# A nanobody against a DUF2795 domain

The target is a DUF2795 domain-containing protein from Gammaproteobacteria. Its binding site combines a loop near the N-terminus with several helices, offering nonpolar surface, threonine hydroxyls and lysines. The binder is a 126-residue nanobody with three binding loops, CDR1 to CDR3.

Target sequence: MTQGIGGKSPATITPYLKGIDFPANREMLVDQARGNGADSSVIETIGKLPDKDYENMADVMACYSET

Starting binder: QVQLQESGGGLVQAGGSLTLSCAVSGLTGSLEMMGWFRQAPGKEREFVAAILWIDGDTYYTDSVKGRFTISRDNAKNTVFLQMNSLKPEDTAVYYCAALLLVRDPSSGELVLKLYWGQGTQVTVSS

A model of the two together, with the target as the first chain:
Amino acid sequence: MTQGIGGKSPATITPYLKGIDFPANREMLVDQARGNGADSSVIETIGKLPDKDYENMADVMACYSET
Amino acid sequence: QVQLQESGGGLVQAGGSLTLSCAVSGLTGSLEMMGWFRQAPGKEREFVAAILWIDGDTYYTDSVKGRFTISRDNAKNTVFLQMNSLKPEDTAVYYCAALLLVRDPSSGELVLKLYWGQGTQVTVSS
């Protein structure tokens, strides 16, 4: 079930970024998530990040600030 | 509504220790990550530490590695920051942050949303 946890899987994405080395751009984050077995809904969510170089986990977190 | 409540800040001498805590209430989605940021006078807010909520992996900025430890209590939706060997340079307002994954009820899309606490002052005297 690790492959194809799509559609109805629990709503969680950050475990799929485990092992990422910073600095990282959006493509690297997507590739890390894909390599960790993320399904298309997780990949799409990560793919909505701005296309920039992220210096650390804080930059990834901060991009979701909507205030 | 989602609320973050920080506690544990204060005045401490250099070389001392403090423990910060932050509890999340009003969750509307899954808690993906919690972390700590800090802002010193005249500087931008900077990342300190984060913990992935599900698996517990931790991340630290270089200047605090070996001195600070982030941990969590999943049952209480509470994150902790143990700060040891404090230096005057650690003086700042410390902010708790929580990253939630929520489903937008109108579109059904998953969205990540970041929430902030109001901050707690840590002052390290020489």
């Amino acid at each position: 079930m690790t492959q194809g946890i799509g559609g109805k899987s629990p709503a969680t994405i950050t475990p799929y970024l485990k092992g990422i080395d910073f600095p990282a751009n959006r493509e690297m984050l997507v590739d890390q998530a894909r390599g960790n077995g993320a399904d298309s809904s997780v990949i799409e969510t990560i793919g909505k990040l701005p296309d920039k170089d992220y210096e650390n986990m804080a930059d990834v977190m901060a991009c979701y600030s909507e205030t | 509504q989602v609320q973050l409540q920080e506690s544990g800040g204060g005045l401490v001498q250099a070389g001392g220790s403090l423990t910060l805590s932050c509890a999340v209430s009003g969750l509307t989605g899954s808690l993906e990550m919690m972390g700590w940021f800090r802002q010193a006078p005249g500087k931008e807010r900077e990342f300190v530490a984060a913990i992935l909520w599900i698996d517990g992996d931790t991340y630290y900025t270089d200047s605090v590695k070996g001195r600070f430890t982030i941990s969590r209590d999943n049952a209480k939706n509470t994150v902790f920051l143990q700060m040891n060997s404090l230096k005057p340079e650690d003086t700042a307002v410390y902010y708790c942050a929580a990253l939630l994954l929520v489903r937008d009820p109108s579109s059904g899309e998953l969205v990540l949303k970041l929430y902030w606490g109001q901050g707690t002052q840590v002052t390290v005297s020489s």

All structures here come from a model, and every binding effect is computed from them rather than measured. Numbering is sequential along each chain, with no antibody scheme. Each round mutates the reference, meaning the best binder so far, and mutated positions always belong to the binder.

## CDR3 and the edge of CDR2

Round 1. Binder L112 rests against target I13, T45 and Y64. If we mutate L to Y at position 112, is the binder predicted to hold the target any differently?

Result: Yes, its predicted hold is far weaker, and the model cannot place it reliably. Tyrosine may be too bulky for the space that leucine fills.

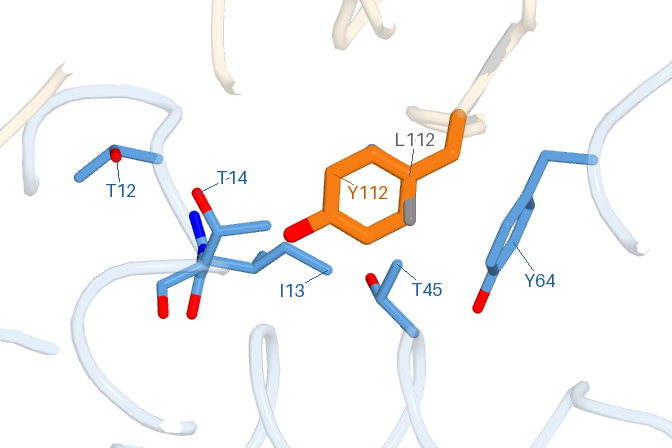
L to Y at position 112, overlaid on the reference pose, with the old side chain gray, the new one orange and target I13, T45 and Y64 blue. Each close-up shows one of several predicted models, with close polar atoms joined by dashes; the description keeps to bonds found in a majority of the models.

Round 2. Binder W53, in CDR2, has no stable contact with the target. How would W to D at position 53 change the modelled engagement?

Result: It strengthens modelled engagement, and this variant becomes the reference. D53 makes no stable contact either, so direct contacts do not explain the gain.

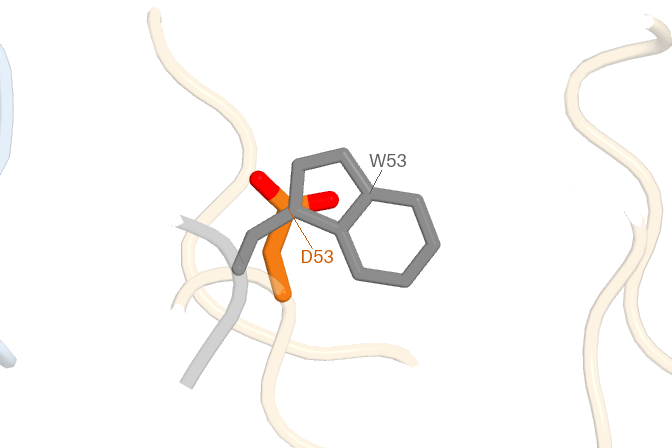
W to D at position 53, with no target residue near enough to draw.

## The target's N-terminal loop and nonpolar helix surface

Round 3. The mutations are S to F at position 30, L to H at position 101 and L to I at position 110. S30 hydrogen-bonds to the backbone of target A11, L101 touches target A11 and T12, and the L110 backbone hydrogen-bonds to target T45. Claim: variant and reference are predicted to bind about equally. True or false?

Result: False; predicted binding is far worse, with no dependable pose. Losing the serine hydroxyl or making position 101 more polar could be responsible, but the effects cannot be separated.

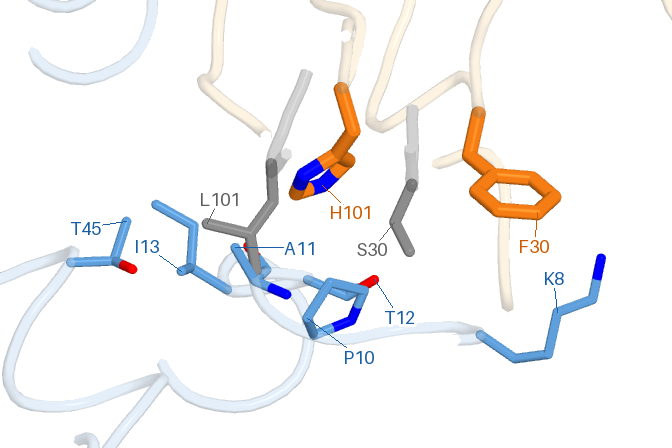
L to H at position 101 and S to F at position 30, near target A11, T12 and I13.

Round 4. Binder M33 lies against target M57 and M61, E109 sits near the like-charged target E44, and L110 has its backbone bond to target T45. How would M to I at position 33, E to Q at position 109 and L to E at position 110 change the interaction?

Result: They are predicted to weaken it greatly, leaving the binder's placement uncertain. Any relief of repulsion at 109 seems outweighed, perhaps by isoleucine's rigid branching or the new charge at 110.

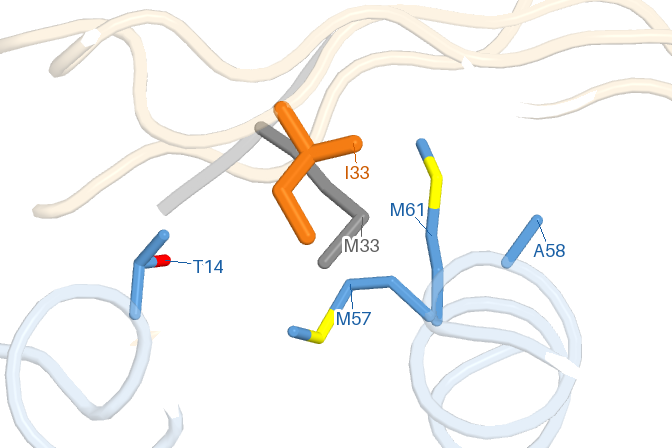
M to I at position 33, beside target M57 and M61.

Round 5. In the reference, L112 touches target I13 and Y64. If we mutate L to F at position 112, does the expected hold change?

Result: Yes, the binder is expected to lose much of its hold, and no reliable pose emerges. Phenylalanine lacks tyrosine's hydroxyl yet also fares badly, which suggests that the ring itself fits poorly.

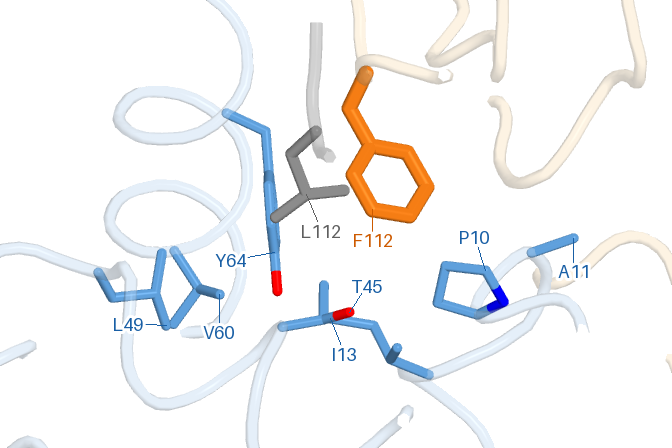
L to F at position 112, among target I13, T45, L49 and Y64.

Round 6. Binder Y59 covers target N56, M57 and A58, while L99 meets target M61 and Y64. How would Y to P at position 59 and L to Y at position 99 change engagement?

Result: Computed engagement weakens sharply, and the model settles on no clear arrangement. Proline may distort the strand leaving CDR2, or tyrosine may crowd the target helix.

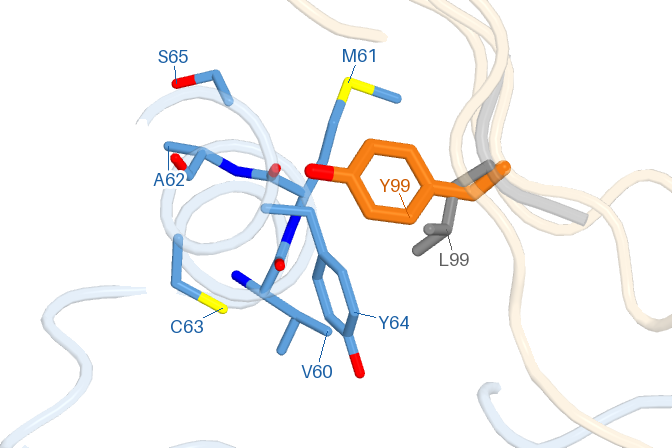
L to Y at position 99, overlaid on the reference pose near target M61 and Y64.

Round 7. The mutation is L to N at position 101, where leucine touches target A11 and T12. Claim: variant and reference bind about equally in the model. True or false?

Result: False; modelled binding is far worse, with no trustworthy pose. Asparagine is only somewhat smaller than leucine but much more polar, so this contact probably needs a nonpolar side chain.

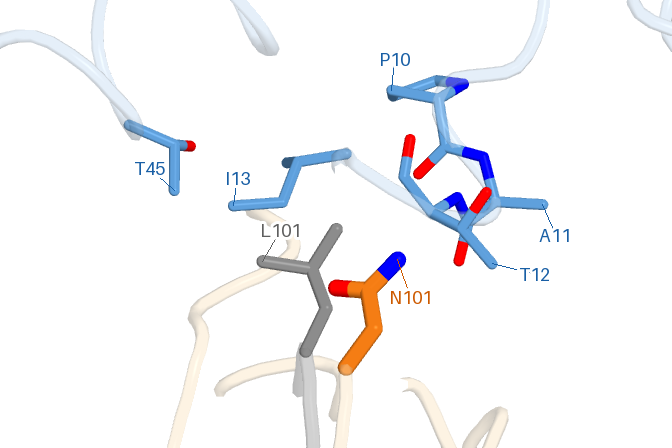
L to N at position 101, overlaid on the reference pose beside target A11, T12 and I13.

Round 8. Binder M33 contacts target M57 and M61. How would M to F at position 33 change the interaction?

Result: It is predicted to weaken it. The pose shifts, and F33 meets target M61 and Y64. Binder F37 loses target M61 and S65, and binder L52 moves from target M57 to T14. Binder E32 gains a hydrogen bond to target T12, and binder F47 reaches target A62. The rigid ring apparently forces a rearrangement that costs more than it returns.

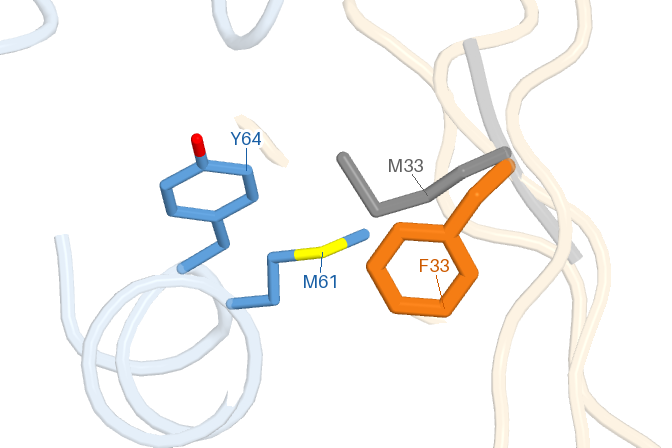
M to F at position 33, with the reference overlaid on the new pose beside target M61 and Y64.

Round 9. Binder Y59 lies across target N56, M57 and A58, and the L110 backbone bonds to target T45. If we mutate Y to Q at position 59 and L to F at position 110, does the predicted hold differ?

Result: Yes, the predicted hold falls steeply, and the pose is too uncertain to read. Either lost packing at 59 or added bulk at 110 might be the cause.

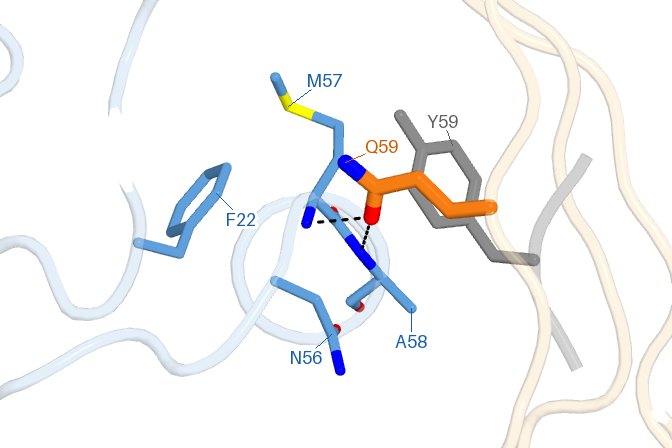
Y to Q at position 59, near target N56, M57 and A58.

Round 10. Binder M33 touches target M57 and M61, and L101 touches target A11 and T12. How would M to K at position 33 and L to S at position 101 change engagement?

Result: Modelled engagement is far weaker, with no convincing placement. Burying a charge among methionines is usually costly, and serine offers little nonpolar surface, so both mutations are plausible causes.

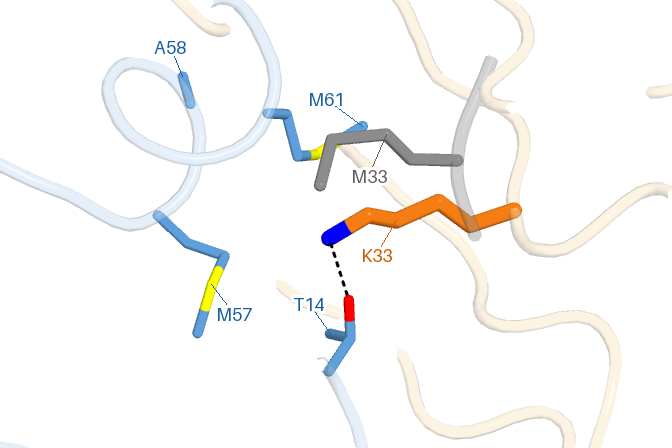
M to K at position 33, facing target M57 and M61.

## CDR1, CDR2 and the base of CDR3

Round 11. The mutations are L to E at position 52 and L to M at position 114. L52 touches target M57, and L114 rests on target M61, Y64 and S65. Claim: variant and reference are predicted to bind about equally. True or false?

Result: False; the variant is predicted to bind better and becomes the reference. E52 forms a salt bridge with target K18, while M114 keeps leucine's partners. Binder S30 and E32 gain hydrogen bonds to target T12, and binder L110 reaches target S41. The new charge pair is a likely contributor, though neither mutation is tested alone.

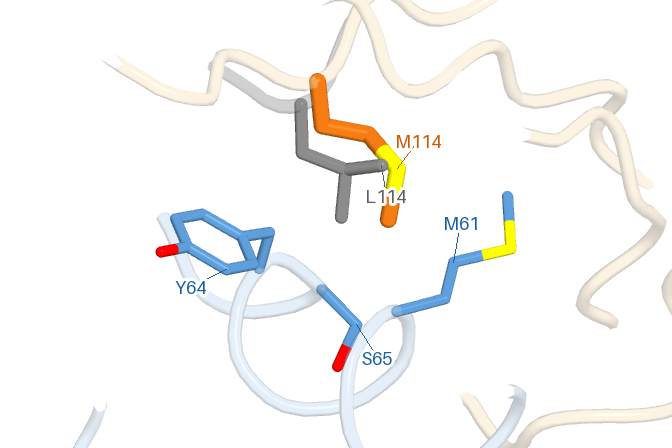
L to M at position 114, against target M61, Y64 and S65.

Round 12. Binder E32 hydrogen-bonds to target T12 and T14 and to the backbone of I13 and T14, while lying against T12 and I13. How would E to Y at position 32 change the interaction?

Result: It is expected to weaken it severely, and no clear pose remains. A bulky phenol probably cannot replace a carboxylate that accepts hydrogen bonds from both hydroxyls and backbone amides.

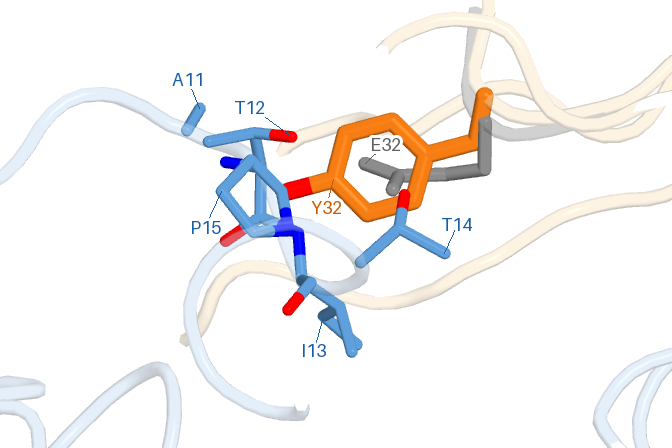
E to Y at position 32, overlaid on the reference pose near target T12, I13 and T14.

Round 13. With E52 and M114 now in the binder, M33 still touches target M57 and M61. If we mutate M to F at position 33 in this setting, does the computed hold change?

Result: Yes, the computed hold is far weaker, and this time the binder cannot be placed with confidence. Methionine's flexible, unbranched chain seems to suit this spot in both backgrounds.

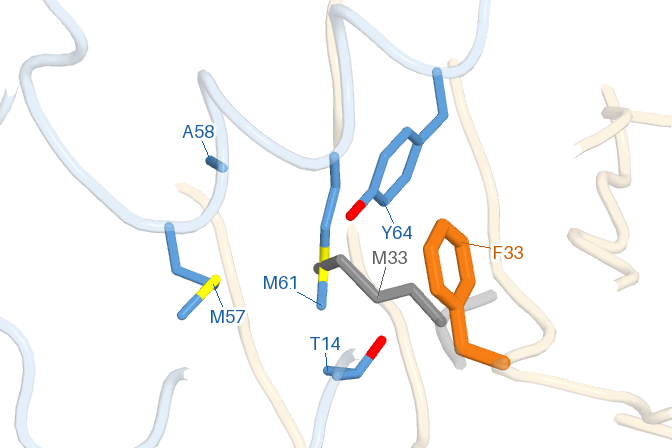
M to F at position 33, near target M57, M61 and Y64.

Round 14. Binder I54 touches target P15, Y59 covers target N56, M57 and A58, and E109 now pairs with target K48. How would I to F at position 54, Y to N at position 59 and E to D at position 109 change engagement?

Result: Predicted engagement strengthens, and all three mutations enter the reference. F54 spans target M1, P15 and K18, N59 retains target N56 and A58, and D109 keeps the salt bridge. Binder L110 loses target S41 and T45, and binder L112 loses target I13. The ring's broader packing may outweigh these losses, but its share is not isolated.

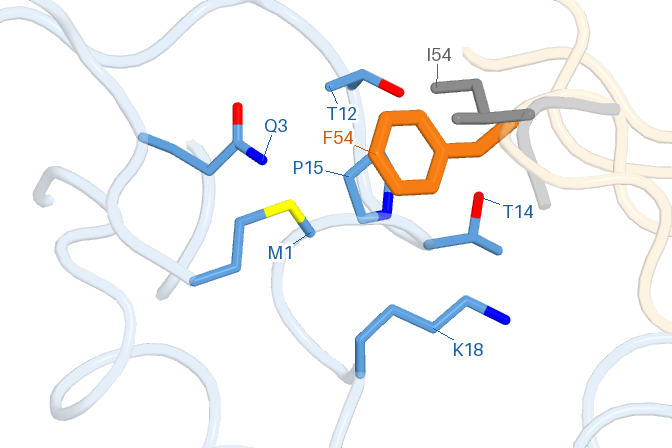
I to F at position 54, among target M1, P15 and K18.

Round 15. The mutations are N to H at position 59 and M to I at position 114. N59 touches target N56 and A58, and M114 touches target M61, Y64 and S65. Claim: variant and reference are expected to bind about equally. True or false?

Result: False; expected binding is far worse. H59 trades target N56 for M57, and I114 no longer reaches target S65. Binder S30 and E32 lose their hydrogen bonds to target T12, although binder L110 regains its bond to target T45. Either new shape might unseat the binder enough to disturb CDR1.

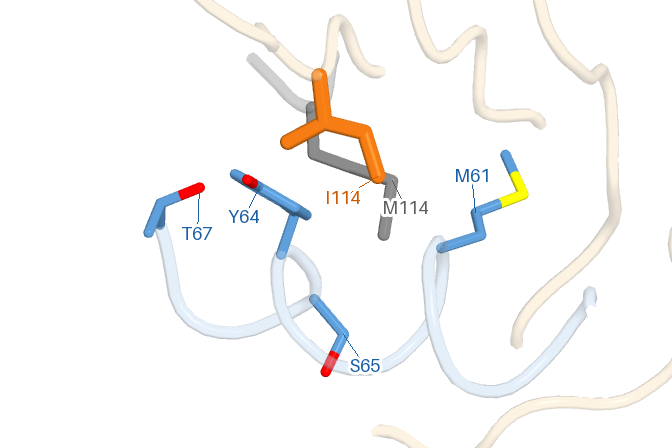
M to I at position 114, beside target M61, Y64 and S65.

## Target Y64, the lysines and the threonines

Round 16. Binder L112 now rests on target Y64. How would L to A at position 112 change the interaction?

Result: It is predicted to weaken it greatly, with no well-defined pose. Alanine probably leaves a gap. Together with the aromatic variants, this suggests a space suited to leucine's size and shape.

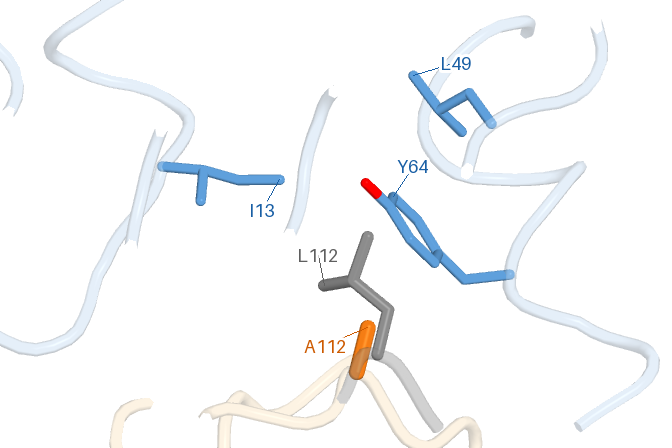
L to A at position 112, near target I13, L49 and Y64.

Round 17. Binder D57 forms a salt bridge with target K18. If we mutate D to P at position 57, does the modelled hold differ?

Result: Yes, the modelled hold loosens. P57 makes no lasting contact, binder E52 also loses its bridge to target K18, and binder F37 leaves target A62. A new hydrogen bond from binder N59 to target N56 and renewed packing of binder L112 on target I13 do not compensate. The acids may position the lysine together, or proline may reshape the loop.

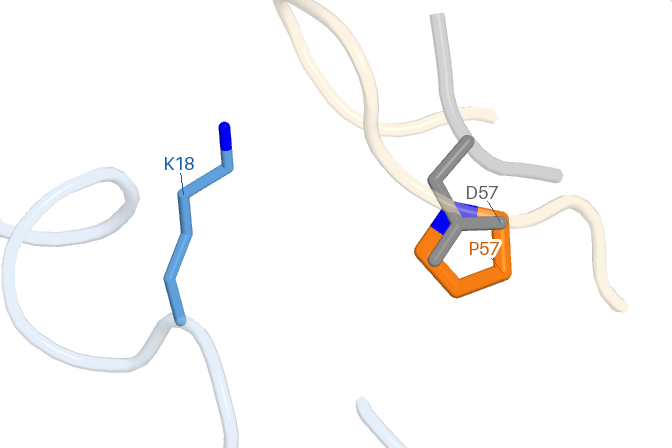
D to P at position 57, beside target K18.

Round 18. Binder E32 makes its hydrogen bonds along target T12, I13 and T14, and D109 pairs with target K48. How would E to Q at position 32 and D to Y at position 109 change engagement?

Result: Predicted engagement is far weaker. Q32 bonds to the backbone of target A11 and I13 but loses the bonds to both threonines, and Y109 only grazes target K48. Binder F54 also loses target K18, and binder M114 loses target S65. Removing either carboxylate could account for the decline.

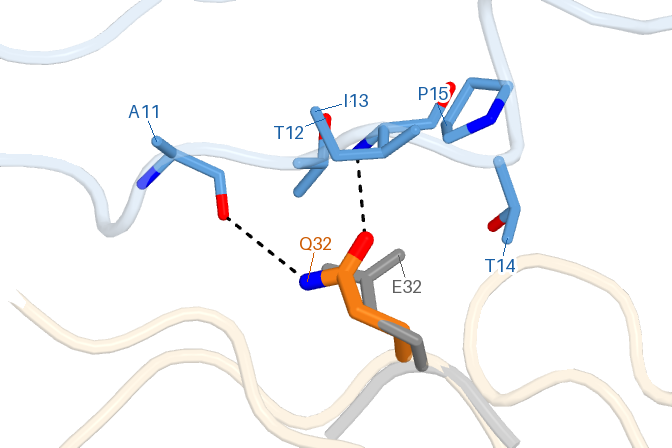
E to Q at position 32, alongside target A11, T12, I13 and T14.

## The whole interface

The best design is the reference from round 14, predicted to bind far better than the start and modelled with a confident interface. It carries L to E at position 52, W to D at position 53, I to F at position 54, Y to N at position 59, E to D at position 109 and L to M at position 114.

Final binder: QVQLQESGGGLVQAGGSLTLSCAVSGLTGSLEMMGWFRQAPGKEREFVAAIEDFDGDTNYTDSVKGRFTISRDNAKNTVFLQMNSLKPEDTAVYYCAALLLVRDPSSGDLVLKMYWGQGTQVTVSS

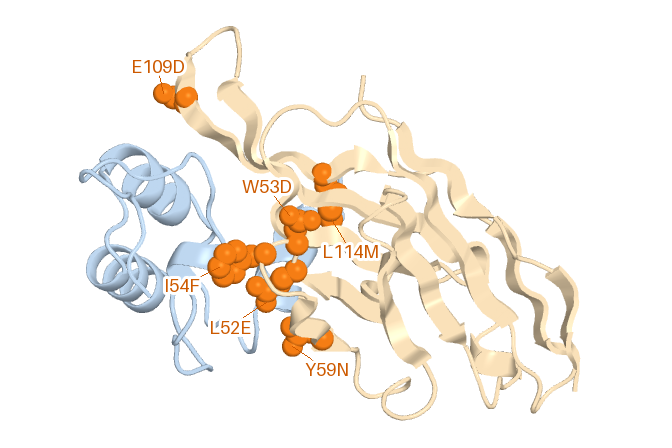
The final complex, with the target pale blue, the binder pale orange and side chains that differ from the start as orange spheres.

The predictions favor closely fitted nonpolar side chains at the center. Binder M33, L99, L112 and M114, helped by framework F37, cover the target helix bearing M57, M61 and Y64, while binder L101 lies along target A11 to I13.

Around that center, they favor hydrogen bonds and negative charge. Binder E32 engages target T12 to T14 with help from S30, binder E52, D55 and D57 surround target K18, and an acid at 109 meets target K48. Aspartate is preferred to tryptophan at 53 despite making no stable contact. E52, F54, N59, D109 and M114 are supported only as parts of combined mutations.

The predictions argue against aromatic rings at binder positions 32, 33 and 112, alanine at 112, a polar side chain at 101 and proline at 57.